# Nanobody designs against Bacteroidota thioredoxin

The target is thioredoxin from Bacteroidota.

Target sequence: MGAVPESEKIVTLTDKNYQNQIKKGVVMVDFWAEWCMPCKVMGPVLNDLAEDDNFKPTVAKLNVDHFQSVSQKFGIRGIPTIILFKDGKEVDRIVGVKPKDFLIKAANKHV

Starting nanobody, numbered sequentially along the chain: QVQLVESGGGLVQAGGSLRLSCAASGFTISGAYMAWYRQAPGKEREWVAAIYGPRGTTRYADSVKGRFTISRDNAKNTVYLQMNSLKPEDTAVYYCNVRPIRSSYLGPAYWGQGTQVTVSA

Predicted complex (target, then binder):
């Protein structure tokens, strides 16, 4: 089964850009790795959120193998993990696979 | 105890080739995530290539795709990086990195000591 193409609206985070990308507004960051099978389940969910004009948060992803220093900074111990940031501050942390409605409800608490 | 020993670095002219080796002990590579990283002077360490899973799935950074090939020899418990068409910007210390794959658990990674690759113009 081939992977669903990632939405172009999803922001790819790096060690160089993540601070600026999470600094303002609400940002939903998915921490993932290519070897992680549950992370692949989250791909379509995040694509749907990024393409949903009513979903206000920025959707972003950070590859934990490519940028190990960033995943260590946020204490990522399992993947997938989604961290919600508001104005650069972590306001929620969601571990494991969750459906779209769950993520919308979690994000709505902070928008 | 997990040990990773890189070798095969050296000085080479642009356009040349080198083959890096990473011999692992205390750990079986066939079920692991094995990757090469590099760090150029004054720059942050960057991911270069990886091999993982039982089928040996490979992935490459855009900057090396088509020029570098990662492979492994499970019998020798060794991972290789064949570097062709080398450019001066490939000059860096190359590090081997390994992480056990256990479902969704993100456990510790182990690093080798690094091997210097220098590409002269």
């Amino acid at each position: 089964m081939g992977a669903v193409p990632e939405s172009e609206k999803i922001v790819t985070l790096t060690d160089k850009n993540y601070q600026n990308q999470i600094k303002k507004g609400v940002v939903m960051v998915d921490f993932w790795a290519e070897w992680c099978m549950p992370c692949k389940v989250m791909g379509p969910v995040l694509n749907d959120l990024a393409e949903d004009d009513n979903f206000k948060p920025t959707v972003a992803k950070l590859n934990v193998d490519h940028f190990q220093s960033v995943s260590q900074k946020f204490g990522i111990r399992g993947i997938p993990t989604i961290i919600l940031f508001k104005d650069g501050k972590e306001v929620d942390r969601i571990v494991g696979v969750k459906p779209k409605d769950f993520l919308i409800k979690a994000a709505n608490k902070h928008v | 105890q997990v040990q990773l020993v890189e070798s095969g670095g050296g000085l080479v002219q642009a356009g040349g080739s080198l083959r890096l080796s990473c011999a692992a002990s205390g750990f079986t590579i066939s079920g692991a995530y094995m990757a090469w990283y590099r760090q150029a002077p004054g720059k942050e360490r960057e991911w270069v290539a990886a091999i993982y899973g039982p089928r040996g799935t490979t992935r490459y950074a855009d900057s090396v795709k088509g020029r570098f090939t990662i492979s492994r020899d499970n019998a020798k418990n060794t991972v290789y990086l064949q570097m062709n068409s080398l450019k001066p910007e490939d000059t860096a210390v190359y590090y081997c990195n390994v992480r056990p794959i256990r479902s969704s658990y993100l456990g510790p990674a182990y690093w080798g000591q690094g091997t210097q690759v220098t590409v002269s113009a």

The structures and outcomes described here are computed views of the interface, not laboratory measurements.

## The CDR3 loop

The first design carries L106I. In the starting nanobody, which serves as the baseline, L106 rests against target W35, V64 and I76 and forms a backbone hydrogen bond with target R77. Predicted affinity decreases sharply, and the complex cannot be modelled reliably. Isoleucine is as hydrophobic as leucine but branches closer to the backbone, so this site probably selects for shape as well as nonpolar character.

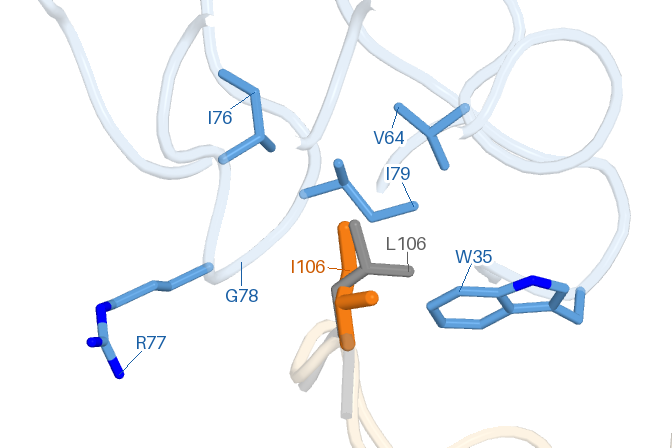
L106I (old side chain gray, new orange) beside target W35, V64, I76 and R77 (blue). Here and below, any dashes link polar atoms that lie close in one sampled model; the text counts only contacts that most of the models share.

S104Q+L106K alters both that leucine and binder S104, whose backbone pairs with that of target I79. The design is a far poorer predicted binder, with no dependable placement on the target. A charged lysine seems ill suited to the leucine's nonpolar surroundings, although the glutamine may contribute.

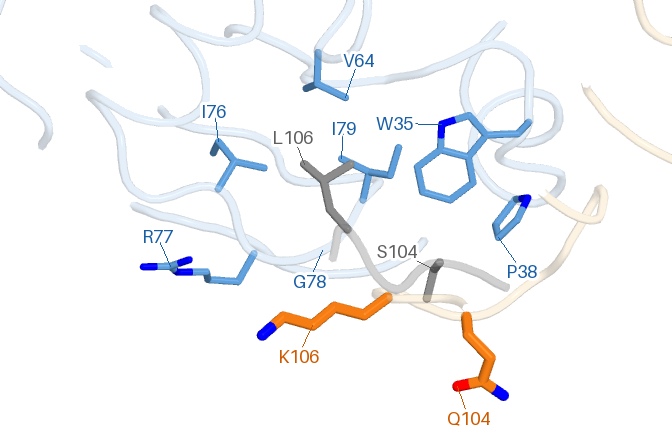
S104Q+L106K with target W35, P38, V64, I76 and I79.

Y105N+L106F replaces the leucine together with its neighbor Y105, which only grazes target W35 and R77. Predicted binding is greatly reduced, and the binding geometry becomes uncertain. Phenylalanine may be too bulky for the leucine's site, but the two changes cannot be separated.

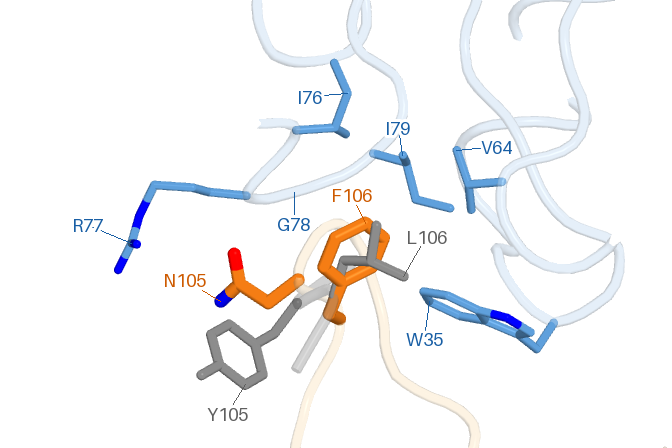
Y105N+L106F with target W35, V64, I76 and R77.

I101L+L106T changes two binder residues that lie against target W35. The nanobody is predicted to bind much more weakly and finds no clear position. Threonine is shorter and more polar than leucine and branches early, so it plausibly leaves the hydrophobic patch uncovered. The effect of I101L alone is unknown.

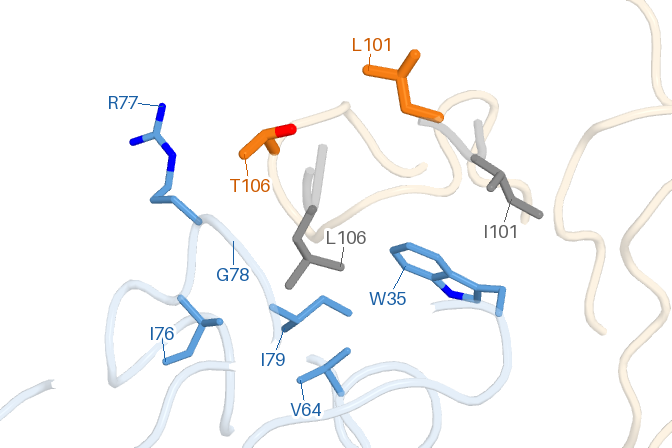
I101L+L106T overlaid on the baseline pose, near target W35, V64 and I76.

R99L+L106T combines the same threonine with a change at binder R99, which forms a salt bridge with target D65. Predicted affinity falls steeply, leaving no trustworthy model of the contacts. Leucine cannot pair with a carboxylate, so this design probably gives up a charge interaction along with the packing at binder position 106.

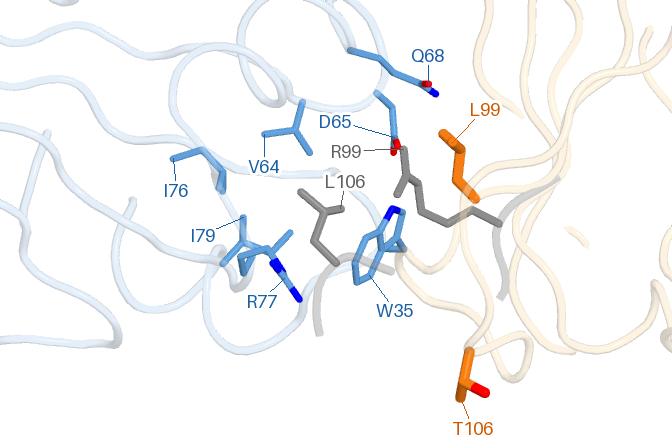
R99L+L106T overlaid on the baseline pose, near target W35, V64, D65 and I76.

## The surface around target W35

Y33W enlarges a CDR1 residue that sits against target W35 and D65. The result is a much poorer predicted binder whose orientation is unresolved. Aromatic character alone is evidently insufficient, and the position may depend on tyrosine's particular size and shape.

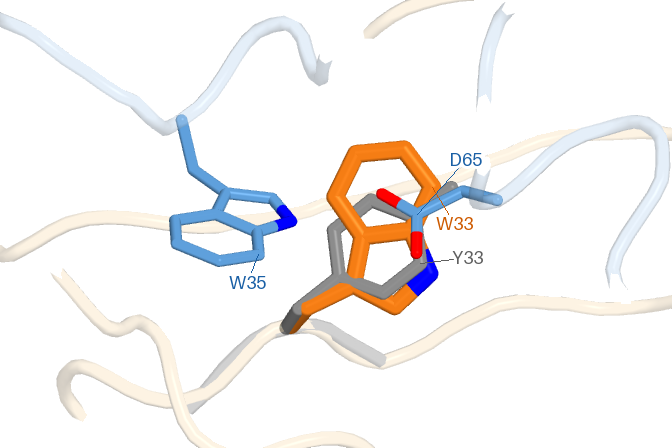
Y33W overlaid on the baseline pose, beside target W35 and D65.

Y105F removes the hydroxyl from the binder tyrosine that brushes target W35 and R77. Predicted binding is essentially unchanged. Phenylalanine makes the same glancing contacts, suggesting that the hydroxyl contributes little. The baseline keeps its tyrosine.

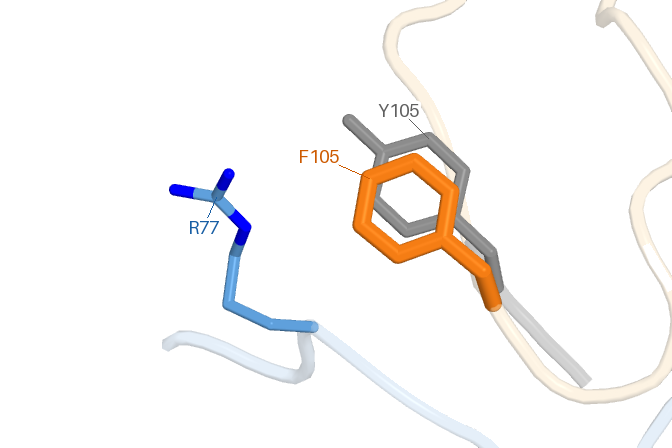
Y105F beside target R77.

Y33K+L106N replaces the binder tyrosine next to target W35 and D65 and the leucine next to target W35, V64 and I76. This design is predicted to bind far more weakly, and no reliable arrangement emerges. Lysine could in principle pair with target D65, but both changes remove nonpolar surface from around the target tryptophan, which likely matters more.

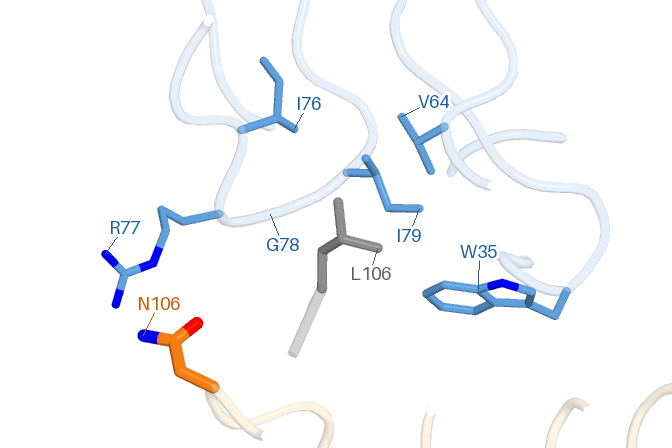
L106N from Y33K+L106N, overlaid on the baseline pose near target W35, V64 and I76.

In Y52K+S104Y, the residues replaced are CDR2 Y52, which contacts target E34 and W35, and S104, the backbone partner of target I79. Predicted affinity decreases markedly, and the docking is too uncertain to assign contacts. Losing the ring beside target W35 or adding bulk beside target I79 could each be responsible.

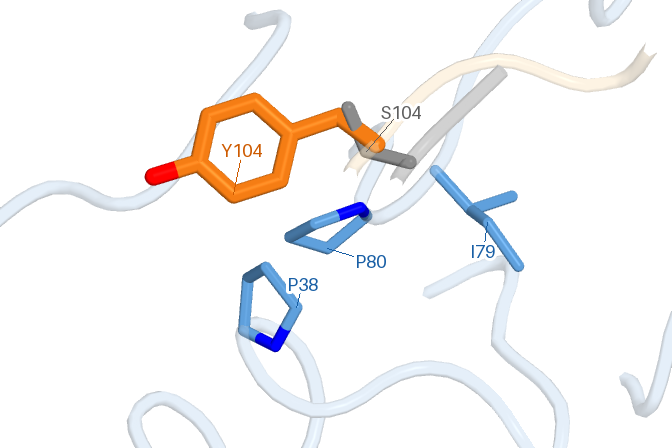
S104Y from Y52K+S104Y, with target P38, I79 and P80.

## Contacts with target Q68, E34 and W35

S103G+A109T changes two peripheral binder residues: S103 makes slight contact with target W35, and A109 with target Q68. Predicted binding is improved. T109 now lies against target Q68 and hydrogen-bonds to it, while G103 stays peripheral. Binder S104 also gains a hydrogen bond to the backbone of target I79. Threonine's hydroxyl suits a glutamine partner and glycine may let the loop adjust, but neither change is tested alone. Both enter the baseline.

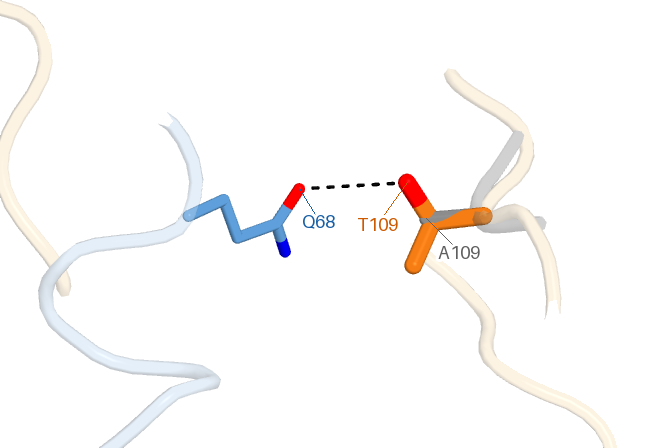
A109T from S103G+A109T, beside target Q68.

Next is Y52W+P100F. In the current baseline, Y52 touches target E34 and W35 and hydrogen-bonds to the E34 backbone, whereas binder P100 has no persistent target contact. The design is predicted to bind more tightly. W52 keeps both neighbors but loses the hydrogen bond, and F100 makes no lasting contact either. The larger ring at position 52 may cover the target better, or removing the proline may reshape CDR3. Both changes are carried forward.

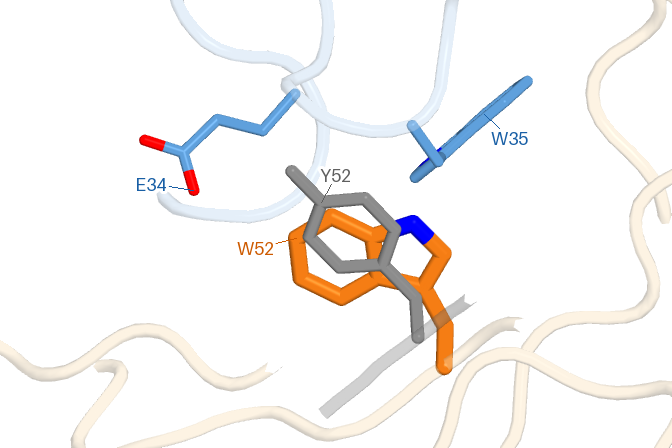
Y52W from Y52W+P100F, beside target E34 and W35.

R59I+N97I replaces binder R59, which lies along target E34 and forms a salt bridge with it, and binder N97, which hydrogen-bonds to target Q68. Predicted affinity decreases. I59 still touches target E34 but cannot pair with its charge, and I97 scarcely reaches target Q68. Binder R99 gains contact with target Q68 and a hydrogen bond to the backbone of target V64, apparently without compensating. The lost salt bridge is a plausible cause, though it is not isolated. The baseline stands.

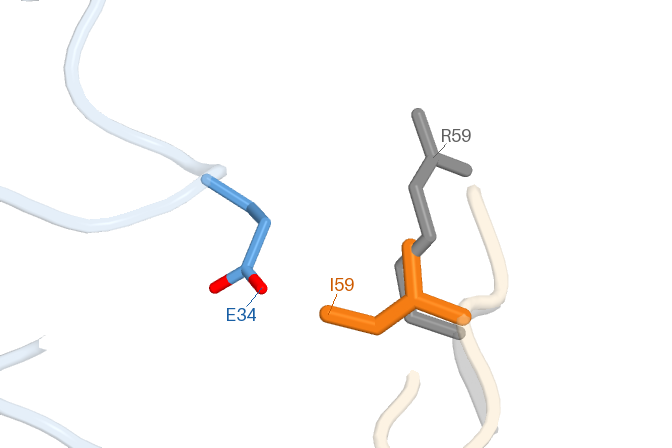
R59I from R59I+N97I, beside target E34.

W52R+S104Y changes the binder tryptophan resting on target E34 and W35 and the serine paired with target I79. Predicted binding is strongly reduced. R52 touches target W35 but not E34, despite their opposite charges. Y104 keeps the backbone bond and reaches target W35, C36 and P38. Elsewhere, binder R59 loses its close packing with target E34, and binder L106 its contact with target I76. The tyrosine may displace the loop, or the arginine may be a poor substitute for a ring. Neither is kept.

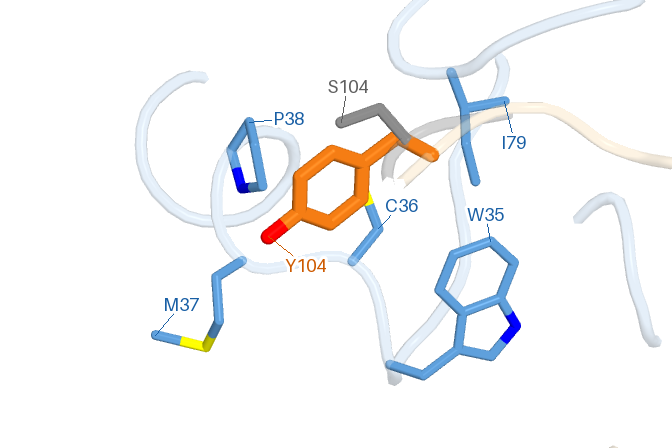
S104Y from W52R+S104Y, with target W35, C36, P38 and I79.

## The base of CDR3 and target D65

N97S shortens the binder residue that hydrogen-bonds to target Q68. This design is a better predicted binder and becomes the baseline. S97 has no stable contact with the target, so the contacts do not explain the gain. The asparagine's hydrogen bond is apparently dispensable, which points to R59I, or to a poor fit of isoleucine at position 97, as the cost in R59I+N97I.

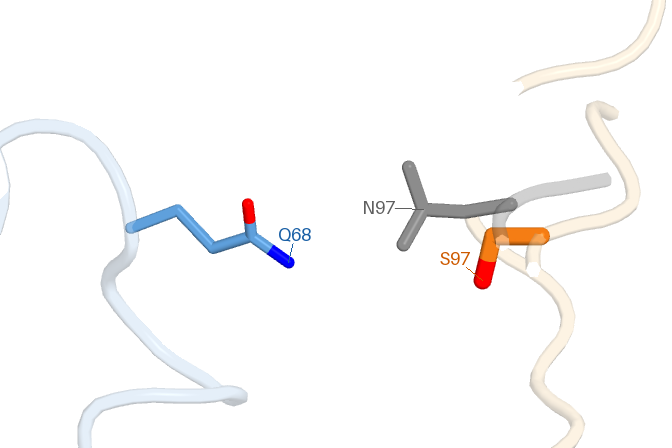
N97S beside target Q68.

R99K+S104A alters binder R99, which now leans on target W35 while pairing with target D65, and binder S104 opposite target I79. The nanobody is predicted to bind more weakly. K99 keeps the salt bridge and A104 the backbone bond, but position 99 loses its contact with target W35, and binder L106 its contact with target I79. Lysine may lack the broad, flat group that lets arginine serve both partners, although removal of the serine hydroxyl could also matter. The baseline is retained.

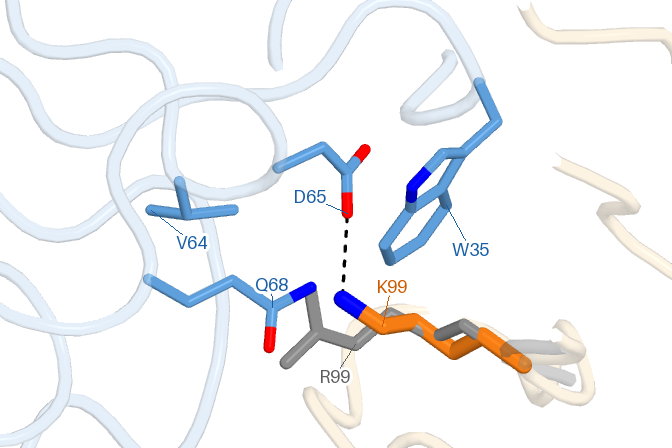
R99K from R99K+S104A, with target W35, V64, D65 and Q68.

R99T puts a short, neutral side chain in place of the same arginine between target W35 and D65. Predicted affinity decreases by a large margin. T99 loses both interactions and only skims target Q68, while binder L106 loses its packing against target I76, R77 and I79. The arginine therefore seems to help seat the rest of CDR3, and it stays.

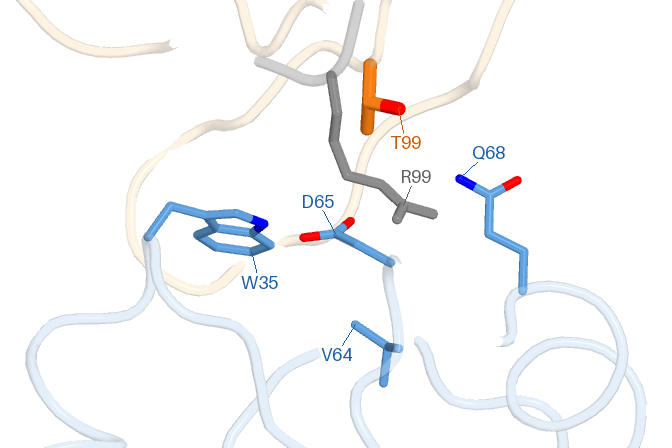
R99T with target W35, V64, D65 and Q68.

## The complete interface

The best design carries Y52W+N97S+P100F+S103G+A109T. It is a far better predicted binder than the starting nanobody, and its interface is modelled with confidence.

Final sequence: QVQLVESGGGLVQAGGSLRLSCAASGFTISGAYMAWYRQAPGKEREWVAAIWGPRGTTRYADSVKGRFTISRDNAKNTVYLQMNSLKPEDTAVYYCSVRFIRGSYLGPTYWGQGTQVTVSA

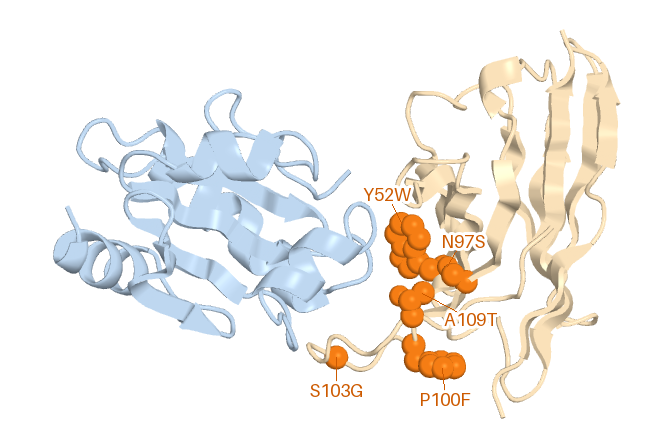
The final complex, with the target in pale blue, the binder in pale orange and side chains that differ from the start as orange spheres.

The predictions favor a binder that surrounds target W35, here with Y33, W52, R99, I101 and L106. They favor leucine at binder position 106, covering target V64, I76 and I79, and tyrosine at 33. A single conservative change at either position is enough to undo the modelled complex. Arginine is preferred at binder position 99 opposite target D65 and, less certainly, at 59 opposite target E34. The backbones of binder S104 and L106 pair with target I79 and R77, and every design that replaces S104 fares worse, though always alongside another change.

The predicted gains come with serine at binder position 97 and with two pairs whose members are not separated: W52 with F100, and G103 with T109, whose hydroxyl meets target Q68. Framework Y37 and W47, which contact target D65, Q68 and H66, remain untested, as does binder E44 near the like-charged target D15. The predictions argue against reshaping L106, enlarging Y33, shortening R99, or trading the rings around target W35 for charged side chains.